The target was type 2 mannose-6-phosphate isomerase from bacteria: MPKIENKPWGTFENILDETYCKVKRIIIKPGERPSYQYHYKRSEHWIIVSGSAKVTLEGEEKEFSVGDYIYIPLKAKHRVENIGKNDLIFIEIQTGQYFGEDDIVRVSNDYV

The starting binder was a nanobody, numbered sequentially along its chain: QVQLVESGGGLVQAGGSLRLSCAASGSISSKFNMGWYRQAPGKQRELVAVILSNGIIDYADSVEGRSTISSDNAKNTVYLQLSSLKPEDTAVYYCNALKFAGEESDGEADYWGQGTQVTVSS

Computed backbone of the complex, before any changes:
């Protein structure tokens, strides 16, 4: 059964969910961005596969395009924003000790 | 639905302490990440402290060592103890409950209280 989760900014889908890793496909609508957030027990590896992104990592902003790789360390505050006119799509590989959705601290969020 | 009511704010001199309380209308154990945020005039709402449903506690750098978050699940109440208060801590403090996704139709949802004012005089 597909595990697509609908959010105000777009969607995510769990593609692989194992004890050793979790993999998500994340789709962000033009101009939208998820919360500025961090995780205690997991790191994240992002590959941009479509669109254009602005990524904030510990306060530093950089722009990324198709094929770029972004590493999100444990406890690193991060946010991705779709700065293009089409959907932003990236693959997120989670590694670490625990991949539950409750391992999230939201520093700030546009959707209150 | 959960409703949150903050209390314990007020005027305090620099160096002083306050304990903020957040009373929830229903059970908050194991279903919610609970947090305290604050918003100073002209600034964005920022994290102060969080207690995750799995028991992890964390603090913003600006208050680490000067704050303690705790919960009393029997009373459905979360506390924020602030000490060594500075004028920079002046803000409205908000309680937050984040419900994370399950099998139900809801997905993630945020619940916020109306806030309690903390004013630190020099």
């Amino acid at each position: 059964m597909p595990k697509i989760e609908n959010k105000p900014w777009g969607t995510f889908e769990n593609i692989l969910d194992e004890t050793y890793c979790k993999v998500k496909r994340i789709i962000i609508k033009p101009g939208e961005r998820p919360s500025y957030q961090y995780h205690y027990k997991r790191s994240e590896h992002w590959i941009i596969v479509s669109g254009s992104a602005k990524v904030t990592l510990e306060g530093e902003e950089k722009e990324f395009s198709v094929g770029d790789y972004i590493y999100i360390p444990l406890k690193a505050k991060h946010r991705v924003e779709n700065i293009g006119k089409n959907d932003l799509i990236f693959i997120e590989i989670q590694t670490g000790q625990y991949f539950g959705e409750d391992d999230i601290v939201r520093v700030s969020n546009d959707y209150v | 639905q959960v409703q949150l009511v903050e209390s314990g704010g007020g005027l305090v001199q620099a160096g002083g302490s306050l304990r903020l309380s957040c009373a929830a209308s229903g059970s908050i154990s194991s279903k919610f990440n609970m947090g305290w945020y604050r918003q100073a005039p002209g600034k964005q709402r920022e994290l102060v402290a969080v207690i995750l449903s799995n028991g992890i506690i964390d603090y913003a750098d600006s208050v680490e060592g000067r704050s303690t978050i705790s919960s009393d699940n029997a009373k459905n109440t979360v506390y924020l103890q602030l000490s060594s208060l500075k004028p920079e801590d002046t803000a409205v403090y908000y309680c937050n409950a984040l419900k994370f996704a399950g099998e139900e139709s809801d997905g993630e949802a945020d619940y916020w209280g109306q806030g309690t004012q903390v004013t630190v005089s020099s």

All structures and binding outcomes here were computed, not measured.

The first mutant carried Ser53Ile in CDR2 and was predicted to bind about as tightly as the starting design. Serine had hydrogen-bonded to target Asp102, which isoleucine only grazed. The binder shifted and its Phe100 gained contact with target Ile104, perhaps offsetting the lost bond. The starting design remained the current lead.

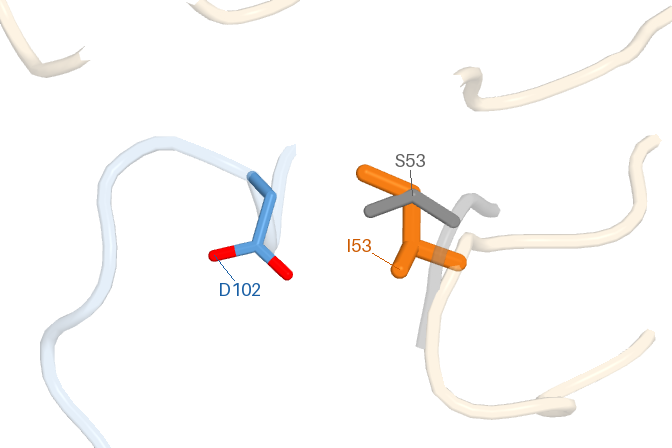
Ser53Ile beside target Asp102, with the old side chain gray, the new one orange and the target blue. Each close-up shows one of several predicted models, with close polar atoms joined by dashes; some don't hold up in repeat predictions, and the text doesn't count them.

Compared with the current lead, the binder carrying Ile56Phe in CDR2 lost predicted affinity and was dropped. Both side chains rested against target Tyr40 and Lys41, but the pose moved, suggesting that the ring needed more room than isoleucine.

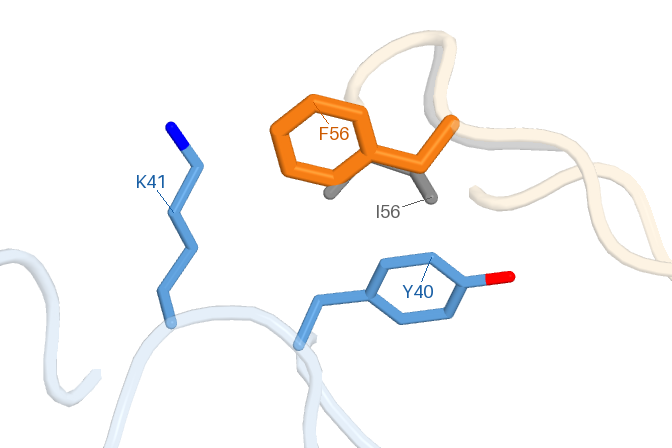
Ile56Phe with target Tyr40 and Lys41.

The next change was Val50Ile + Glu108Trp, and the modelled hold on the target tightened. In CDR2, Ile50 kept valine's contact with target Val105 while offering more hydrophobic surface. In CDR3, position 108 traded salt bridges to target Lys7 and Arg106 for packing against Lys7 and Glu101. The pose shifted, and binder Leu52 reached target Tyr40. Neither substitution could be credited alone, and both entered the current lead.

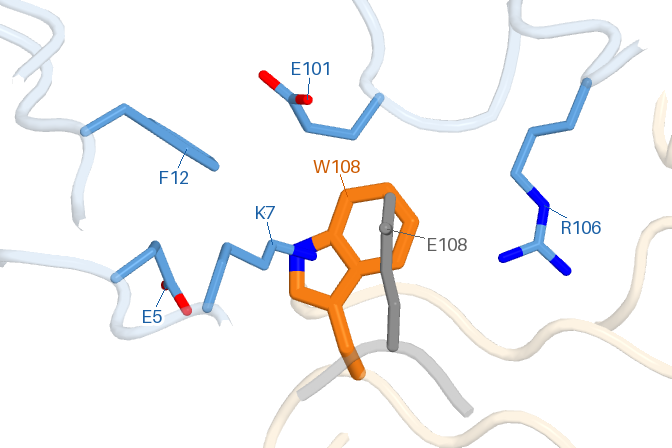
Glu108Trp among target Glu5, Lys7, Phe12, Glu101 and Arg106.

With Leu98Thr + Asp110Asn in CDR3, predicted binding suffered badly. Both original residues had engaged target Arg106, leucine by packing and aspartate through a salt bridge. The mutant could not be placed reliably on the target and was discarded. Removing both nonpolar surface and a negative charge may have left that arginine poorly matched.

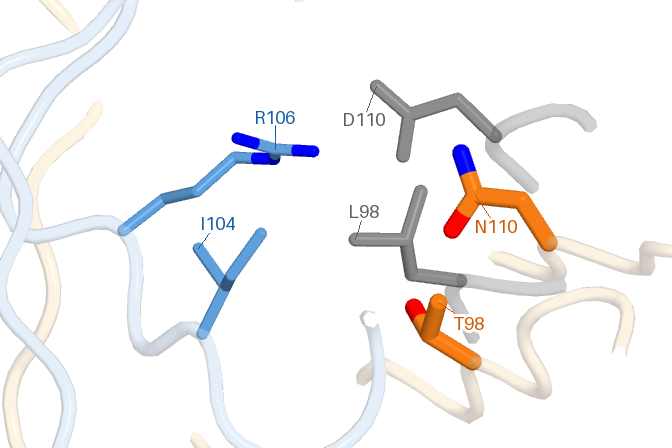
Leu98Thr + Asp110Asn near target Ile104 and Arg106.

The Asp58Ser mutant was expected to bind better. This CDR2 serine preserved aspartate's hydrogen bonds to target Tyr38 and Tyr40 and its packing against Tyr40, and it also touched Val105, although binder Leu52 lost its Tyr40 contact. A small, neutral hydroxyl plausibly satisfied the tyrosines without the cost of burying a charge. Ser58 was carried forward.

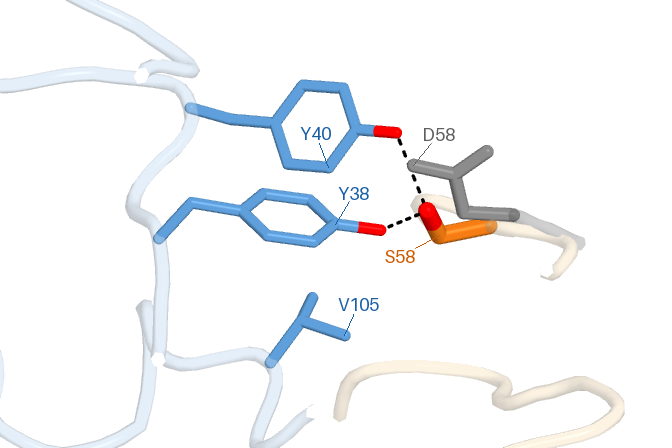
Asp58Ser with target Tyr38, Tyr40 and Val105.

Leu52Val + Tyr59Lys gave a far looser predicted binder than the current lead. Binder Leu52 had lain against target Val105, whereas Tyr59 had only brushed target Tyr38. No dependable pose emerged, and the pair was rejected. Shortening the leucine was the likelier cause, though this mutant could not establish that.

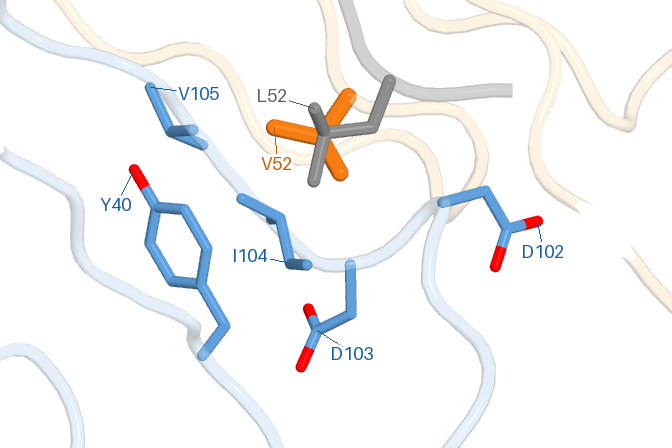
Leu52Val among target Tyr40, Asp102, Asp103, Ile104 and Val105.

Relative to the current lead, Leu52Ala alone showed a large loss of computed affinity and was also rejected. The model no longer settled on a binding pose. This isolated position 52: a methyl group was presumably too short to replace leucine's hydrophobic contact with target Val105.

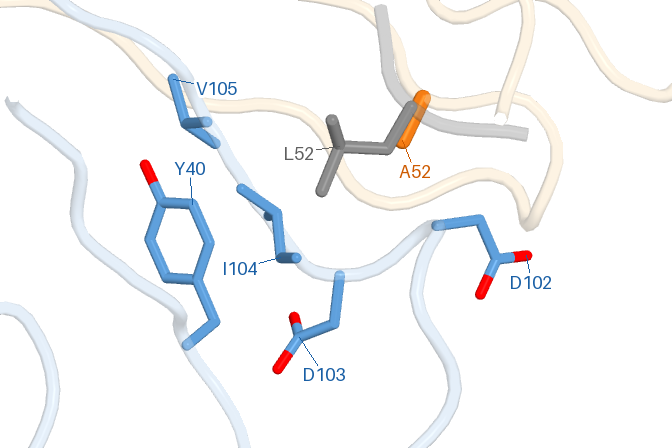
Leu52Ala among target Tyr40, Asp102, Asp103, Ile104 and Val105.

The substitution Ile56Leu loosened the predicted hold and was not kept. Both isomers leaned on target Tyr40, so the contacts did not explain the loss. Together with the phenylalanine result, it suggested a preference for isoleucine's beta-branched shape.

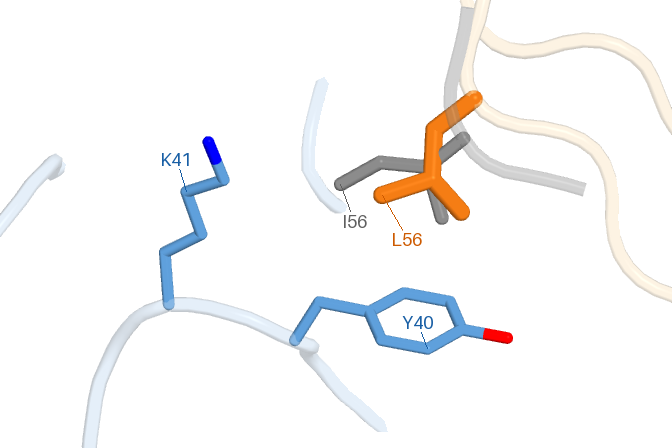
Ile56Leu with target Tyr40 and Lys41.

For Met34Ile + Ser58Asp + Phe100Tyr, modelled binding deteriorated sharply, leaving no trustworthy pose. Binder Met34 had made no lasting target contact, Ser58 had engaged target Tyr38, Tyr40 and Val105, and Phe100 had covered target Glu101, Asp102 and Ile104. Restoring Asp58 undid an earlier gain, but the added hydroxyl at 100 or altered core packing at 34 could also have contributed. None was retained.

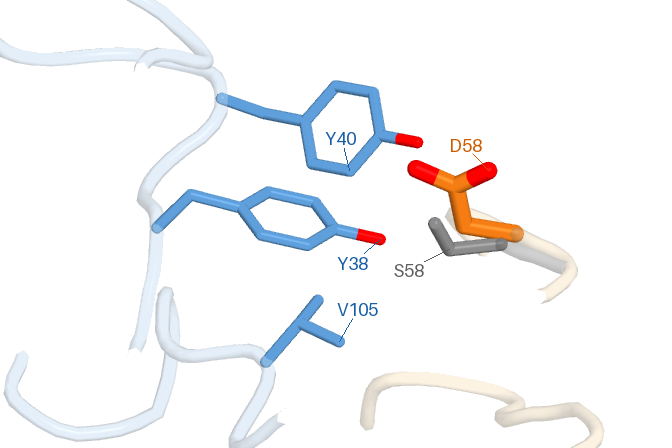
Ser58Asp near target Tyr38, Tyr40 and Val105, with the mutant laid onto the earlier design's pose.

The Phe100Leu + Asp110Ser mutant was predicted to bind much worse and was set aside. It removed the ring lying across target Glu101, Asp102 and Ile104, along with the carboxylate paired with target Arg106. Either loss might explain why no convincing complex was found.

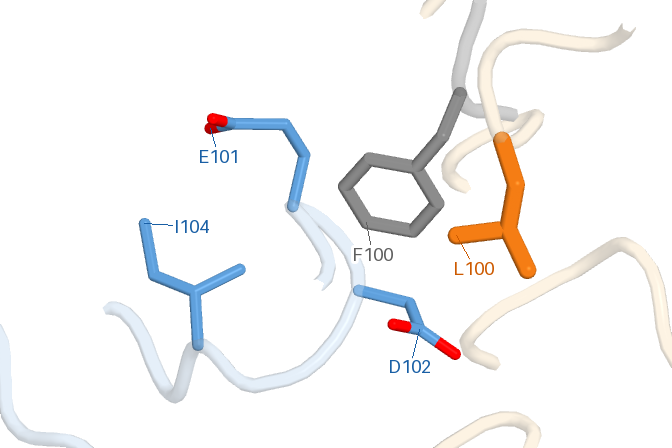
Phe100Leu near target Glu101, Asp102 and Ile104, with the mutant superposed on the earlier design's pose.

Leu52Phe + Ser58Gly + Tyr59Leu produced a much looser binder in the prediction. Phe52 spread from target Val105 onto Tyr40 and Asp103, and Leu59 gained a backbone hydrogen bond with Tyr40, but Gly58 lost serine's bonds to both target tyrosines. In the shifted pose, binder Asn54 and Ile56 gained contacts, while framework Tyr37 and Leu47 lost their hydrogen bonds to the backbone of target Arg106 and Val107. The new contacts apparently could not repay those losses, and the current lead stood.

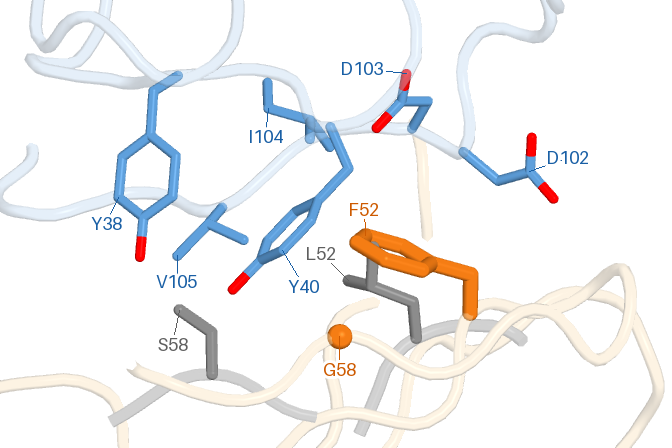
Leu52Phe + Ser58Gly among target Tyr38, Tyr40, Asp102, Asp103, Ile104 and Val105.

Against the current lead, the binder carrying Ser53Arg + Gly107Pro gained predicted affinity. Arg53 replaced serine's hydrogen bond to target Asp102 with a salt bridge and packing, although binder Leu52 and Ser58 drew away from target Val105. Position 107 had no persistent target contact before or after, but proline may have stiffened CDR3. Both were adopted, with their separate contributions unknown.

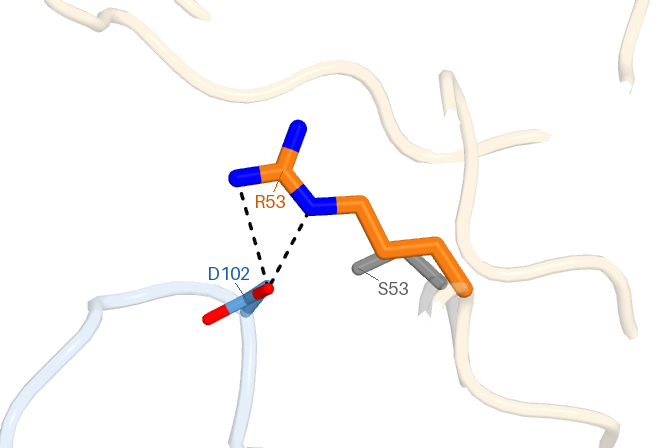
Ser53Arg beside target Asp102.

The change Ile57Leu + Ala101Lys + Trp108Leu weakened the computed hold and was abandoned. Position 57 still only skimmed target Tyr40, Lys101 lost alaine's faint contact with target Glu5, and Leu108 gave up tryptophan's packing against target Lys7. Binder Leu52 gained packing, but Asn33, Leu98 and Phe100 each lost a contact, and binder Asp106 approached target Glu5. Both the lost contacts and this meeting of like charges may have hurt.

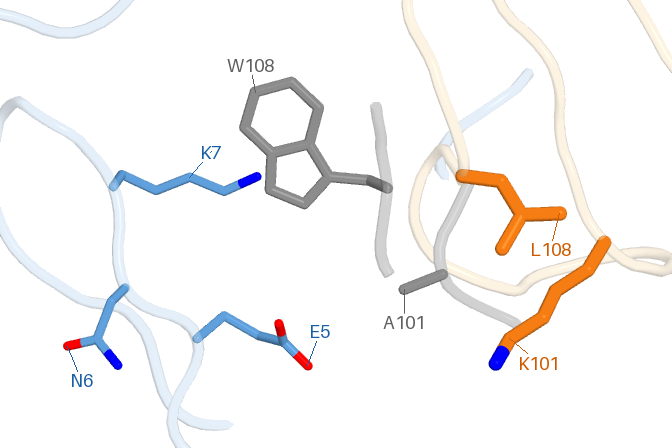
Trp108Leu + Ala101Lys near target Glu5, Asn6 and Lys7.

With Arg53Glu + Asp110Thr, predicted binding fell steeply, and the binder had no reliable placement. The original residues had formed salt bridges with target Asp102 and Arg106, respectively. Neither replacement could do so, and Glu53 would probably repel Asp102. The current lead was unchanged.

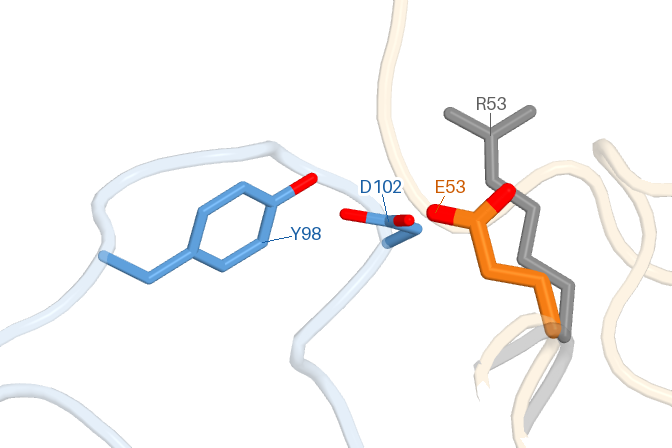
Arg53Glu near target Tyr98 and Asp102, with the mutant laid onto the earlier design's pose.

The Asn54Ser + Ala101Pro + Trp108Glu mutant was expected to bind better and became the current lead. Glu108 exchanged packing against target Lys7 for salt bridges to Lys7 and Arg106, while Ser54 and Pro101 lost their predecessors' marginal contacts. Binder Leu52 regained target Val105, though Asn33 and Phe100 lost their interactions with target Ile104, and Leu98 its packing against Arg106. Charge pairing was a plausible benefit, as was loop stiffening by proline. Glutamate's return also hinted that the earlier Val50Ile + Glu108Trp gain need not have come from tryptophan.

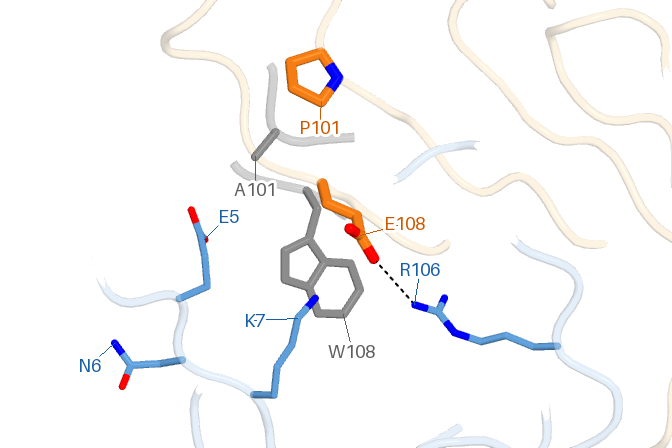
Trp108Glu + Ala101Pro near target Glu5, Asn6, Lys7 and Arg106.

Ser58Asp, evaluated alone, gave a looser predicted binder, so serine stayed. Aspartate kept the hydrogen bonds to target Tyr38 and Tyr40 but stopped packing against Tyr38. Binder Leu47 lost target Val105, while binder Arg45 picked up target Val112. The preference for serine had now appeared in both directions, suggesting that size and charge mattered even with the same hydrogen-bond partners.

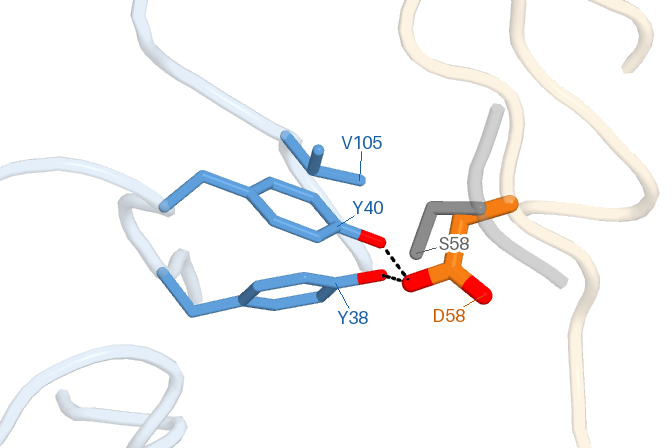
Ser58Asp with target Tyr38, Tyr40 and Val105.

Compared with the current lead, Asn33Thr + Ile57Leu showed a severe drop in computed affinity, yielded no credible pose and was discarded. Asn33 in CDR1 had hydrogen-bonded to the backbone of target Asp102, whereas Ile57 had hardly reached target Tyr40. Threonine may have been too short for that bond, although neither substitution was tested alone.

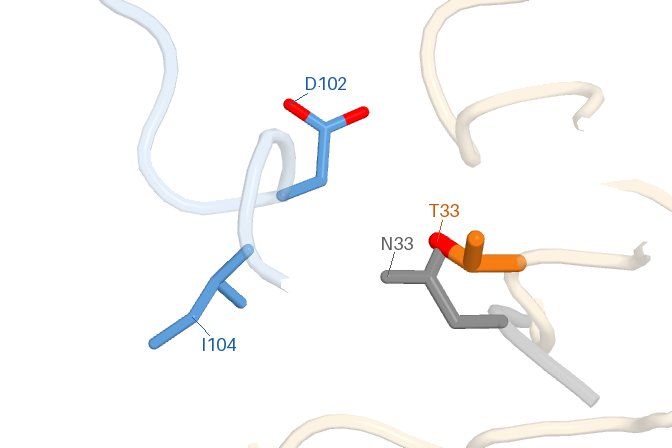
Asn33Thr with target Asp102 and Ile104.

The change Ser58Met + Leu98Gln greatly loosened the modelled hold and was rejected. Methionine still lay against target Tyr40 but lost serine's hydrogen bonds to Tyr38 and Tyr40. Position 98 stayed at the fringe of target Ile104 and Arg106. The binder shifted and found some new packing, but its Tyr37 and Leu47 again lost their bonds to the target backbone, possibly displaced by the longer side chain at 58.

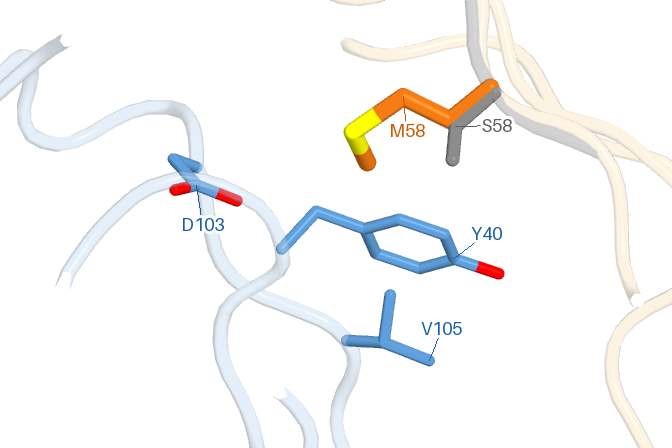
Ser58Met near target Tyr40, Asp103 and Val105, with the old binder laid onto the new pose.

The best design overall was predicted to bind far better than the start. It carried Val50Ile + Ser53Arg + Asn54Ser + Asp58Ser + Ala101Pro + Gly107Pro, with position 108 back at its original glutamate.

Its sequence was: QVQLVESGGGLVQAGGSLRLSCAASGSISSKFNMGWYRQAPGKQRELVAIILRSGIISYADSVEGRSTISSDNAKNTVYLQLSSLKPEDTAVYYCNALKFPGEESDPEADYWGQGTQVTVSS

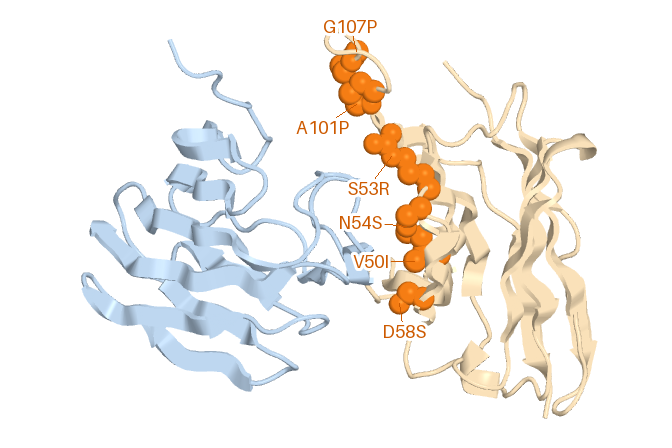
The whole final complex, with the target pale blue, the binder pale orange and side chains that differ from the start as orange spheres.

The predictions favored a hydrophobic center, with binder Leu47, Ile50 and Leu52 around target Val105 and Ile56 against target Tyr40. Beside it, they favored a small, neutral hydrogen-bonding residue at 58, facing target Tyr38 and Tyr40. Single substitutions gave the firmest lessons: leucine over alanine at 52, isoleucine over leucine or phenylalanine at 56, and serine over aspartate at 58.

Around that center, the favored design matched charges, pairing binder Arg53 with target Asp102, binder Glu108 with target Lys7 and Arg106, and binder Asp61 with target Lys77. Its Phe100 ring lay over target Glu101 and Asp102. Binder Asn33, Tyr37, Leu47 and Gln44 hydrogen-bonded to the target backbone at Asp102, Arg106, Val107 and Asn109, respectively.

The predictions disfavored shortening Leu52 and shifting the framework off the target strand at Arg106 and Val107. Mutants that put an acid at 53 or replaced binder Asn33, Leu98, Phe100 or Asp110 also fared very poorly, but each carried other substitutions, so those positions called for caution without being shown to be individually essential.